Client: The target is a DNA-binding ferritin-like protein from Hyphomicrobiales: MAKTALAAQPANENPNTGLNQKSRSKLAEDLGKVLGDTYTLLVKTHVYHWNVVGPVFLPLHELTEQHYKNLFQAADDIAERIRALGYPTPLSFEKLESMTQLNEETSKRSAQEMVKHLIADHEEMARRIRSITASAAEDEDFVTHDLLNGRLAFHEKAIWMLGAIVA

The starting minibinder is: FFRILRNAFESDEDFDDYKRRLNAAYERLLAEAGDDYLSPFRALHQAMWIALEELERILRRARRRRRS

Structure prediction before any mutation:
């Protein structure tokens, strides 16, 4: 017999952890936006990893590999937090794609232009994550706050390292 | 992200085939979870990882066709 696909729905939609439903709902929605952006940046970084050519090829190839591996793990961590807050995660690639606010336009570009676009995406995510993690702290969601501070640190370091390669 | 991936391919047909393989990997991983707890997101996420790991080969073949 076919099994029902209920795994994306948490068994306990109202966890009693000291966070009210309004806070959990708002933070889960905001984490969904971060998840979509994280996924889009993961894909863009991976595509650039394979497409880069020119004098900075080796350092950029290696750095973007480190970045997409980090982004891949981050997507799982963010999705787990959404579920822990009592909310479902996306069930299709189309839904996941609909959740991004990052610019998805890519064309063939120089290594310098690729880096400029990646930096801009990291900067935009850093600004959004900074706002969300502040809200998490206000709601006393210290677990989400801690998760997002780690993401913020990653994005800010990525901006610095990418910029240094093409300086 | 599908627009980003589309731009890595020379034709809509090649991209459509890539998407079909991505979704097939997702369906396979979902089915392989057996009778136990199933995490559709993790199946979807792992399918994307597989697709992205194979992307180098796809892009290398496209670069060879352009040079010839």
């Amino acid at each position: 017999m076919a099994k029902t696909a209920l795994a994306a729905q948490p068994a306990n939609e109202n966890p009693n952890t000291g966070l009210n439903q309004k806070s959990r709902s708002k933070l889960a929605e905001d984490l969904g936006k971060v998840l979509g952006d994280t996924y889009t940046l993961l894909v863009k970084t991976h595509v650039y990893h394979w497409n880069v050519v020119g004098p900075v090829f080796l350092p950029l190839h290696e750095l973007t590999e480190q970045h997409y591996k980090n982004l891949f793990q981050a997507a799982d961590d963010i999705a787990e937090r959404i579920r822990a807050l009592g909310y479902p995660t996306p069930l299709s690639f189309e839904k996941l794609e609909s959740m991004t606010q990052l610019n998805e336009e890519t064309s063939k570009r120089s290594a310098q232009e690729m880096v400029k676009h990646l930096i801009a995406d990291h900067e935009e995510m850093a600004r959004r994550i900074r706002s969300i993690t502040a809200s998490a702290a206000e709601d006393e969601d210290f677990v989400t706050h801690d998760l997002l501070n780690g993401r913020l640190a990653f994005h800010e370091k990525a901006i610095w390292m990418l910029g240094a390669i093409v300086a | 992200f599908f627009r980003i991936l589309r731009n890595a391919f020379e034709s809509d047909e090649d991209f459509d085939d890539y998407k079909r393989r991505l979704n097939a990997a997702y369906e396979r991983l979902l089915a392989e979870a057996g009778d136990d707890y199933l995490s559709p997101f993790r199946a979807l996420h792992q399918a994307m990882w597989i697709a992205l790991e194979e992307l180098e080969r796809i892009l290398r073949r496209a670069r060879r066709r352009r040079r010839s």

Where does it sit?

Consultant: Its N-terminus and first helix lie against target Val43, Val47, Phe93 and Glu104. Its second helix also meets target Phe93, while its third runs across target Tyr39, Phe72 and Asp76. All structures and outcomes here are computed, so experiments might show something different.

Client: Binder Gln46 only grazes target Phe72. Would Gln46 to Val be worth keeping?

Consultant: Not especially; predicted binding barely changes. Valine finds no stable partner, and binder Asn7 loses a hydrogen bond to target Thr106. The starting design remains the baseline.

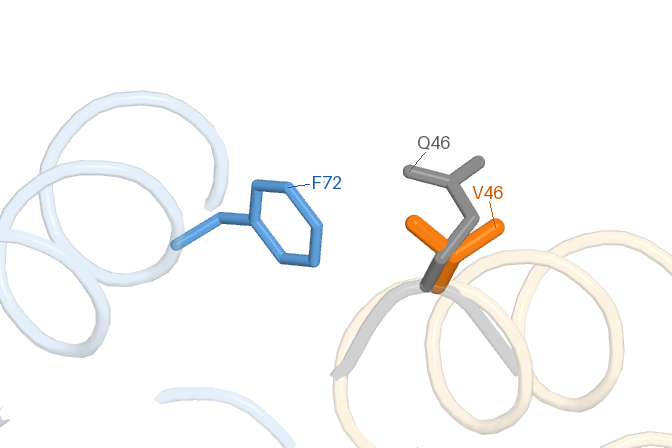
Gln46 to Val beside target Phe72, with the old side chain gray, the new one orange and the target blue. Here and below, any dashes link polar atoms that lie close in one sampled model; the discussion ignores those that don't recur across predictions.

Client: Binder Lys19 has no lasting target contact. How does Lys19 to Val affect recognition?

Consultant: Predicted recognition suffers, so the baseline stays. Valine makes no lasting contact either, and the contacts gained elsewhere don't explain the decline.

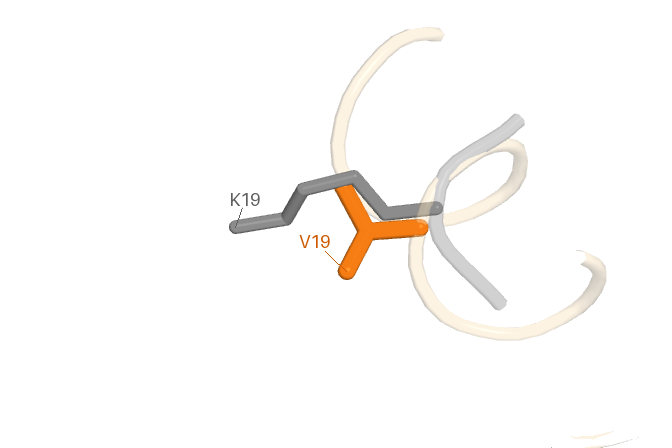
Lys19 to Val, with no target residue close enough to draw.

Client: Binder Ala51 also lacks a target partner. Is Lys19 to Val together with Ala51 to Gly a downgrade?

Consultant: No, a predicted upgrade, and the pair enters the baseline. Neither new residue engages the target, but binder Met48 now reaches target Val43. Since Val19 alone fares worse, glycine seems responsible, perhaps by letting the third helix settle differently.

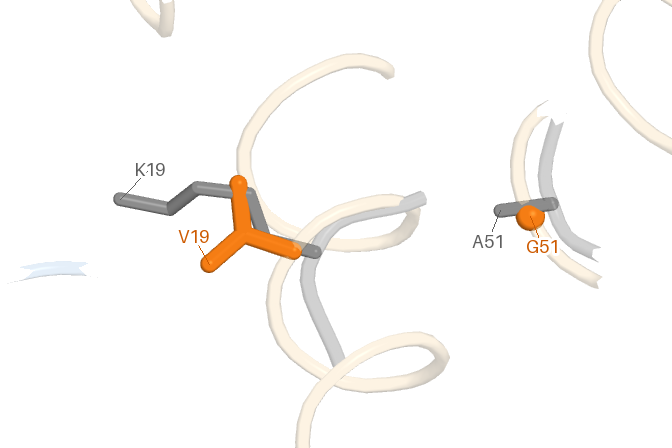
Lys19 to Val and Ala51 to Gly, with no target residue in drawing range.

Client: Binder Leu30 touches target Ala5, and binder Phe41 rests against target Leu35, Ala79 and Thr89. Does Leu30 to Gln with Phe41 to His compromise binding?

Consultant: Yes, in the model it does, and neither is kept. Gln30 loses contact, while His41 touches target Ala79 and hydrogen-bonds to target Asp76. Binder His45 also loses its hydrogen bond to target Tyr39. Polar groups may suit these largely nonpolar spots poorly, though the two effects can't be separated.

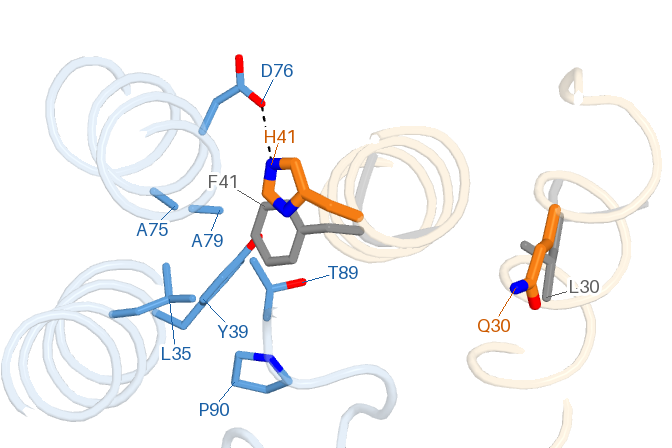
Phe41 to His and Leu30 to Gln, with target residues including Leu35, Asp76 and Ala79.

Client: Binder Tyr26 leans on target Leu91 and hydrogen-bonds to its backbone. Gain, loss or no change from Tyr26 to Phe?

Consultant: No change is predicted, so tyrosine stays. The ring still meets target Leu91, suggesting that the hydroxyl's bond adds little.

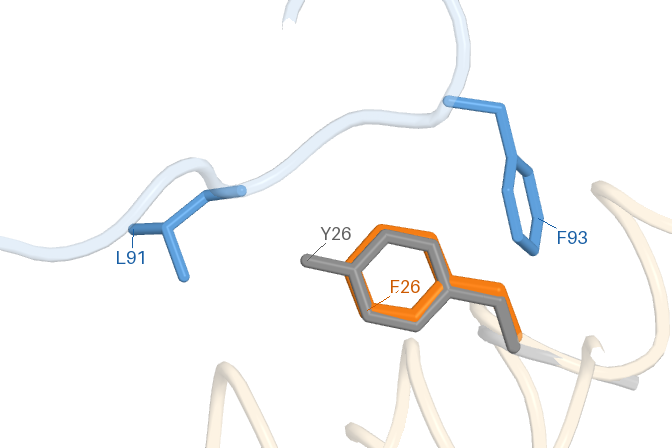
Tyr26 to Phe near target Leu91 and Phe93.

Client: Binder Arg3 brushes target Glu104 through Thr106, and binder Phe41 still meets target Leu35, Ala79 and Thr89. Would Arg3 to Phe with Phe41 to Val be worth adopting?

Consultant: No, predicted binding declines sharply. Phe3 contacts target Glu104, while Val41 touches target Arg83 and Thr89 but no longer Leu35 or Ala79. Binder Arg42 loses its salt bridge to target Asp76. Valine may be too short to fill the ring's space, but either change could be responsible.

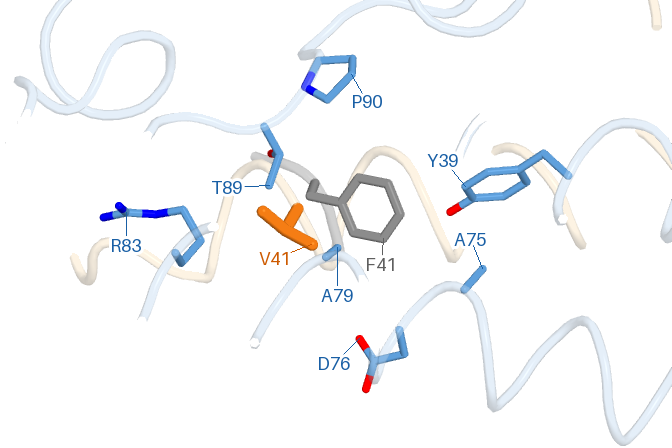
Phe41 to Val among target residues including Ala79, Arg83 and Thr89.

Client: Binder Tyr37 touches and hydrogen-bonds with target Glu13 and Arg83. What does Tyr37 to Asn do to recognition?

Consultant: Modelled recognition looks essentially the same, and the baseline stands. Asparagine holds no stable contact, so those tyrosine interactions appear dispensable.

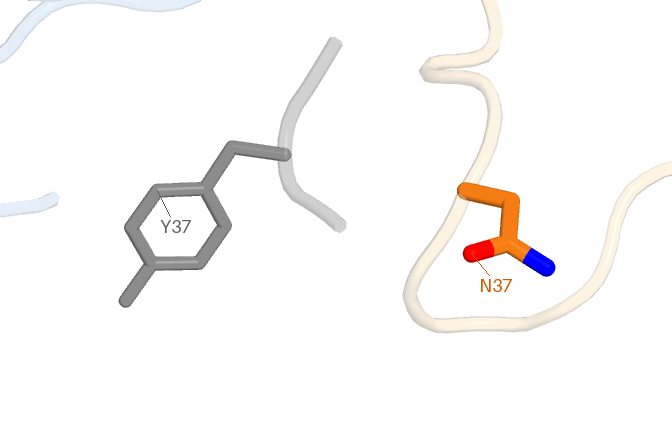
Tyr37 to Asn, with the old binder overlaid on the new pose and no target residue near enough to draw.

Client: Binder Ala8 has no settled target contact. Should Ala8 to Gln be considered a downgrade?

Consultant: No, a computed upgrade, and it joins the baseline. Glutamine lies against target Val47 and hydrogen-bonds to target Asn51. Its length probably spans a gap that alanine cannot, pairing one amide with another.

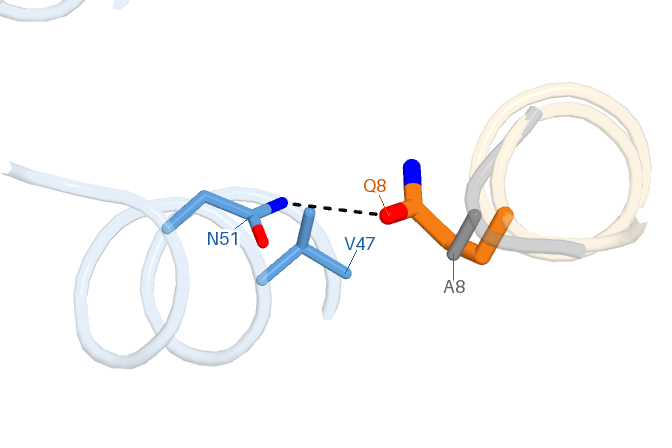
Ala8 to Gln beside target Val47 and Asn51.

Client: Binder Pro40 only skims target Leu91. Does Pro40 to Gln compromise binding?

Consultant: No, it's a predicted improvement, and it is carried forward. Glutamine touches target Leu6 and hydrogen-bonds to its backbone, while binder Glu27 and Leu30 gain target Ala2 and Lys3, respectively. This may secure the target's N-terminal loop, where backbone groups are free to accept partners.

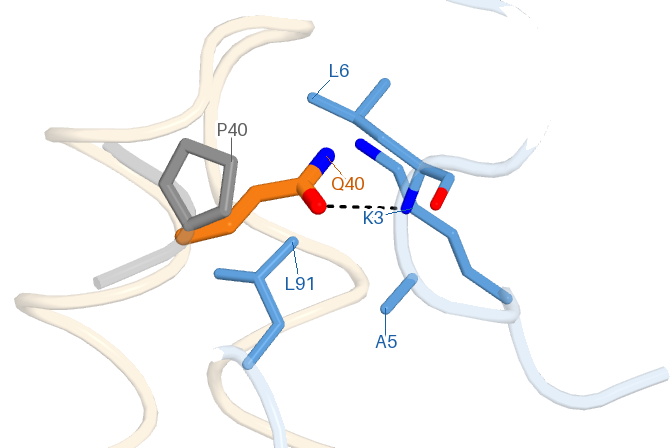
Pro40 to Gln with target Lys3, Ala5, Leu6 and Leu91.

Client: Binder Phe1 nestles among target Tyr39, Val43, Phe93, Leu96 and Glu97, and binder Leu30 meets target Lys3 and Ala5. Gain, loss or no change from Phe1 to Tyr with Leu30 to Arg?

Consultant: A large predicted loss, so neither is kept. Tyr1 retains only target Val43 and Phe93 as packing partners, and Arg30 merely grazes target Leu6. Both positions lose packing, so this design alone can't assign blame.

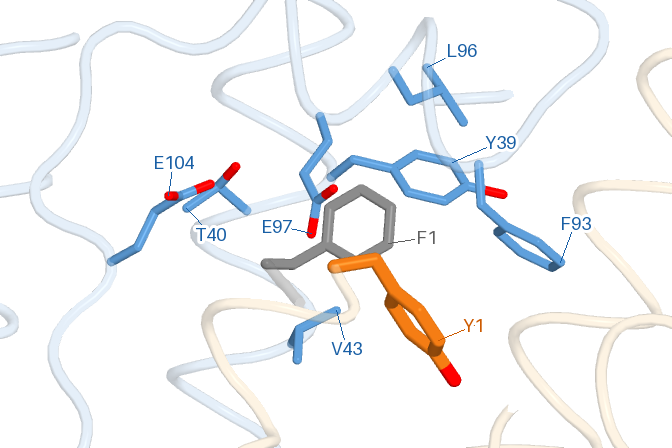
Phe1 to Tyr among target residues including Tyr39, Val43, Phe93 and Leu96.

Client: Binder Phe2 lies against target Phe93, Glu94 and Glu97. Is Phe2 to Tyr worth keeping?

Consultant: Not especially; expected binding hardly moves, and phenylalanine stays. Tyrosine keeps target Phe93 and Glu97 and adds a backbone hydrogen bond to target Glu104. This more polar edge probably accommodates a hydroxyl.

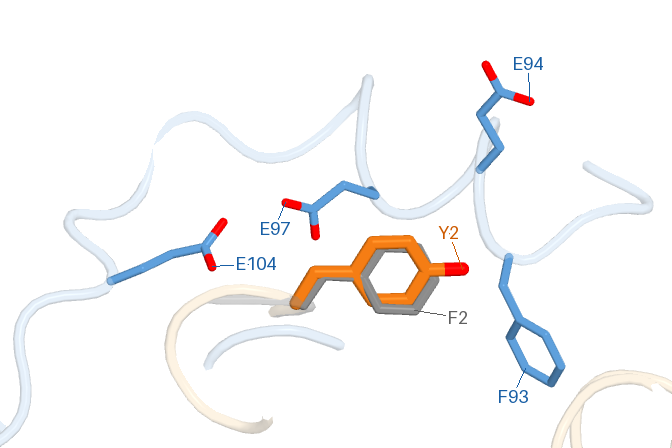
Phe2 to Tyr with target Phe93, Glu94, Glu97 and Glu104.

Client: Binder Arg42 forms salt bridges with target Asp76 and Glu80. Could you explain the effect of Arg42 to Asn on recognition?

Consultant: Predicted recognition is much the same, leaving the baseline as it is. Asparagine only brushes target Asp76. The bridges may give little net benefit, as is common when water competes for the charges.

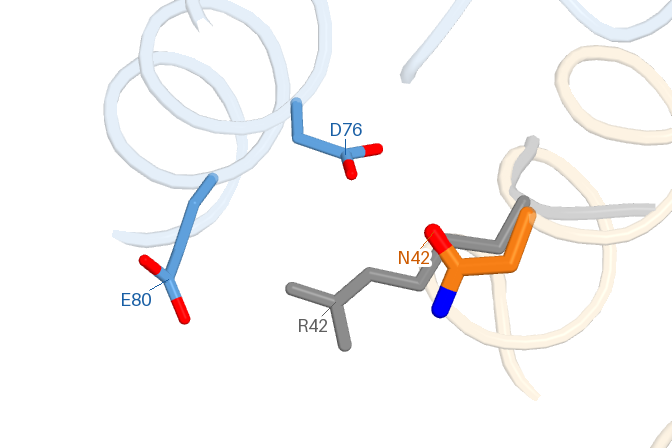
Arg42 to Asn beside target Asp76 and Glu80.

Client: Binder Leu44 sits against target Leu91, Ser92, Phe93 and Leu96. Is Leu44 to Tyr a downgrade?

Consultant: Yes, a large predicted downgrade, so leucine stays. Tyrosine keeps only target Phe93, and binder Phe2 and Arg3 lose contacts too. The bulkier, polar-tipped ring probably fits poorly and shifts the binder.

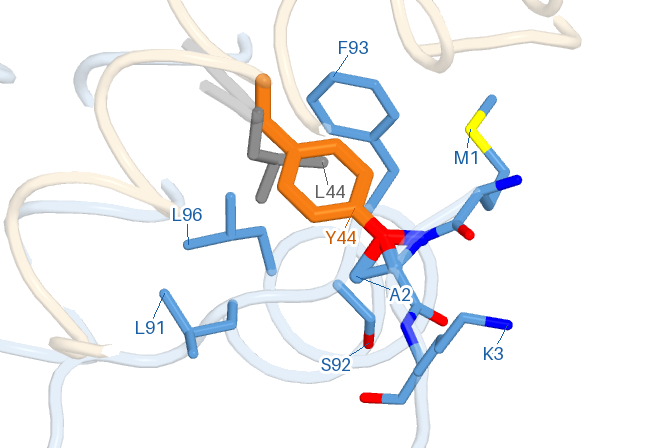
Leu44 to Tyr with target residues including Leu91, Ser92, Phe93 and Leu96.

Client: Binder Leu22 also rests on target Phe93. Does Leu22 to His compromise binding?

Consultant: Yes, modelled binding weakens, and the change is dropped. Histidine scarcely reaches that ring, and binder Phe1 loses target Tyr39, Val43 and Leu96, with binder Phe2 partly taking over. Leucine likely helps organise this hydrophobic cluster.

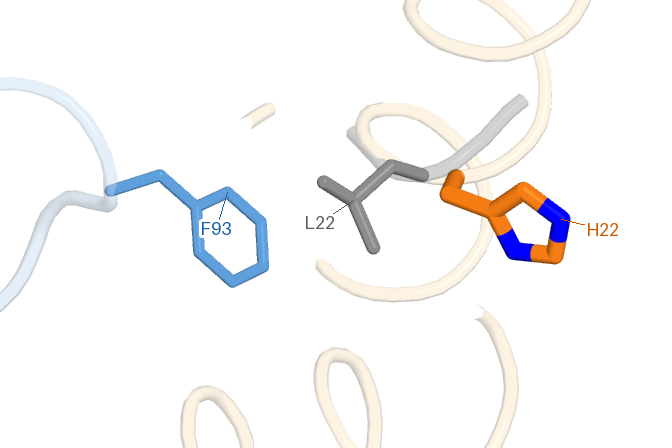
Leu22 to His beside target Phe93.

Client: Binder Asn7 hydrogen-bonds to target Thr106 and, through backbone, to target Lys108. Gain, loss or no change from Asn7 to Asp?

Consultant: No change in predicted binding, so asparagine stays. Aspartate preserves those bonds, probably because it has a similar shape and also accepts hydrogen bonds.

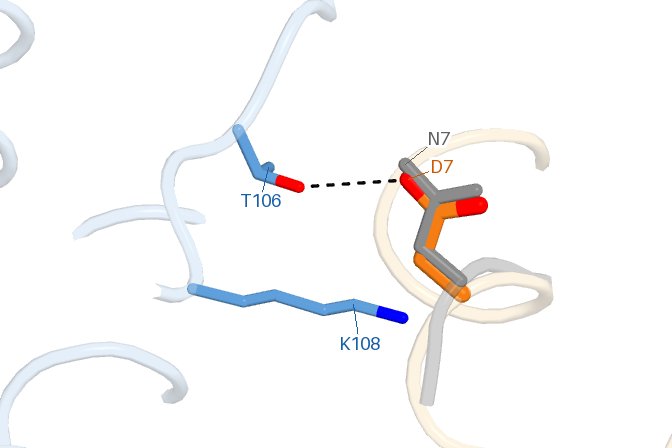
Asn7 to Asp with target Thr106 and Lys108.

Client: Binder Arg63 just reaches target Trp50 and Asn51. Would Arg63 to Met be worth adopting?

Consultant: Not especially; computed binding is about level, and the baseline holds. Methionine only skims target Trp50, suggesting a peripheral position.

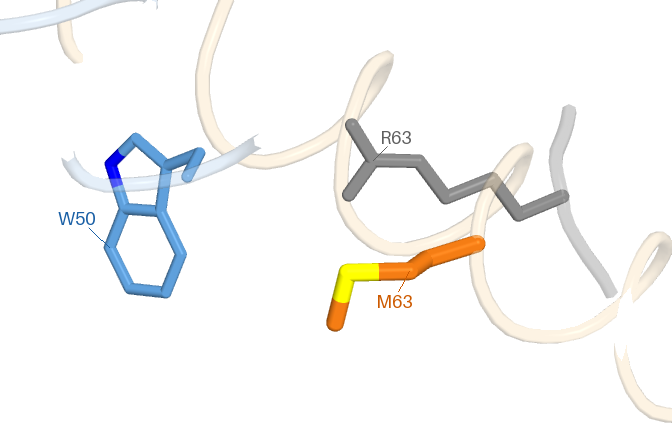
Arg63 to Met near target Trp50, with the old binder overlaid on the new pose.

Client: Binder Phe1 still occupies the patch around target Tyr39, Val43, Phe93 and Leu96. How does Phe1 to Tyr alone affect recognition?

Consultant: Predicted recognition suffers greatly, so phenylalanine stays. Tyrosine touches only target Val43 and loses the backbone hydrogen bonds to target Glu97 and Glu104. The hydroxyl is thus harmful even without Leu30 to Arg, plausibly because burying it in a nonpolar patch is costly.

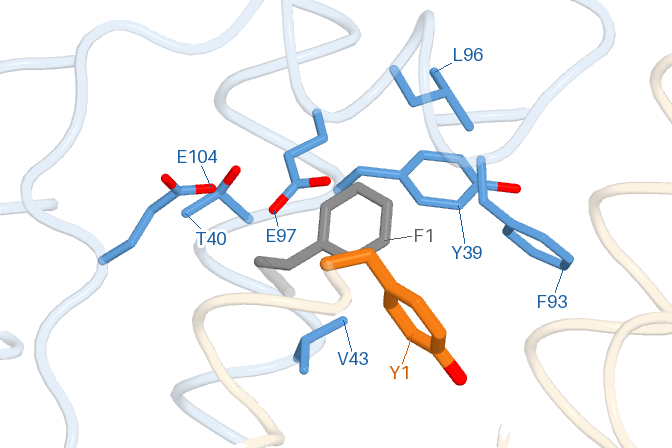
Phe1 to Tyr with target residues including Tyr39, Val43, Phe93 and Glu97.

Client: Which design is best overall?

Consultant: The one carrying Ala8 to Gln, Lys19 to Val, Pro40 to Gln and Ala51 to Gly. Its interface is modelled with confidence, and it is predicted to bind far better than the start: FFRILRNQFESDEDFDDYVRRLNAAYERLLAEAGDDYLSQFRALHQAMWIGLEELERILRRARRRRRS

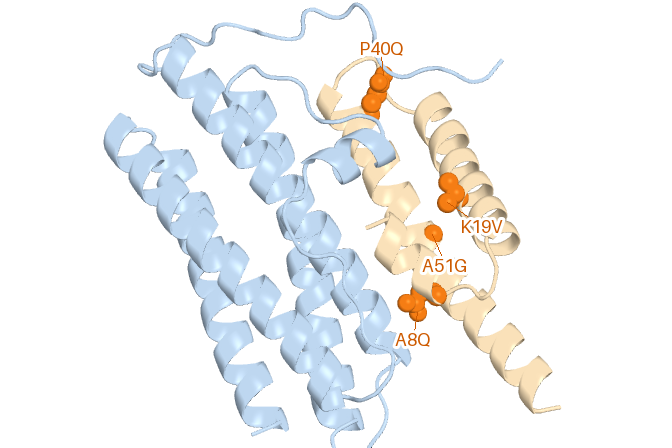
The whole final complex, with the target pale blue, the binder pale orange and side chains that differ from the start as orange spheres.

Client: What does this target want from a binder?

Consultant: The predictions favor closely fitting nonpolar side chains around target Phe93, namely binder Phe1, Leu22 and Leu44. They also favor glutamines at binder positions 8 and 40, long enough to hydrogen-bond with target Asn51 and the target Leu6 backbone. Binder Gly51 appears helpful, at least alongside Val19. Binder Phe41 looks worth preserving, though that evidence comes only from paired changes.

They disfavor tyrosine at binder positions 1 and 44, histidine at 22, and Val19 on its own. Binder positions 2, 7, 26, 37, 42, 46 and 63 each tolerate the replacement tried, so some hydrogen bonds and salt bridges appear to matter less than the fit of the hydrophobic cluster.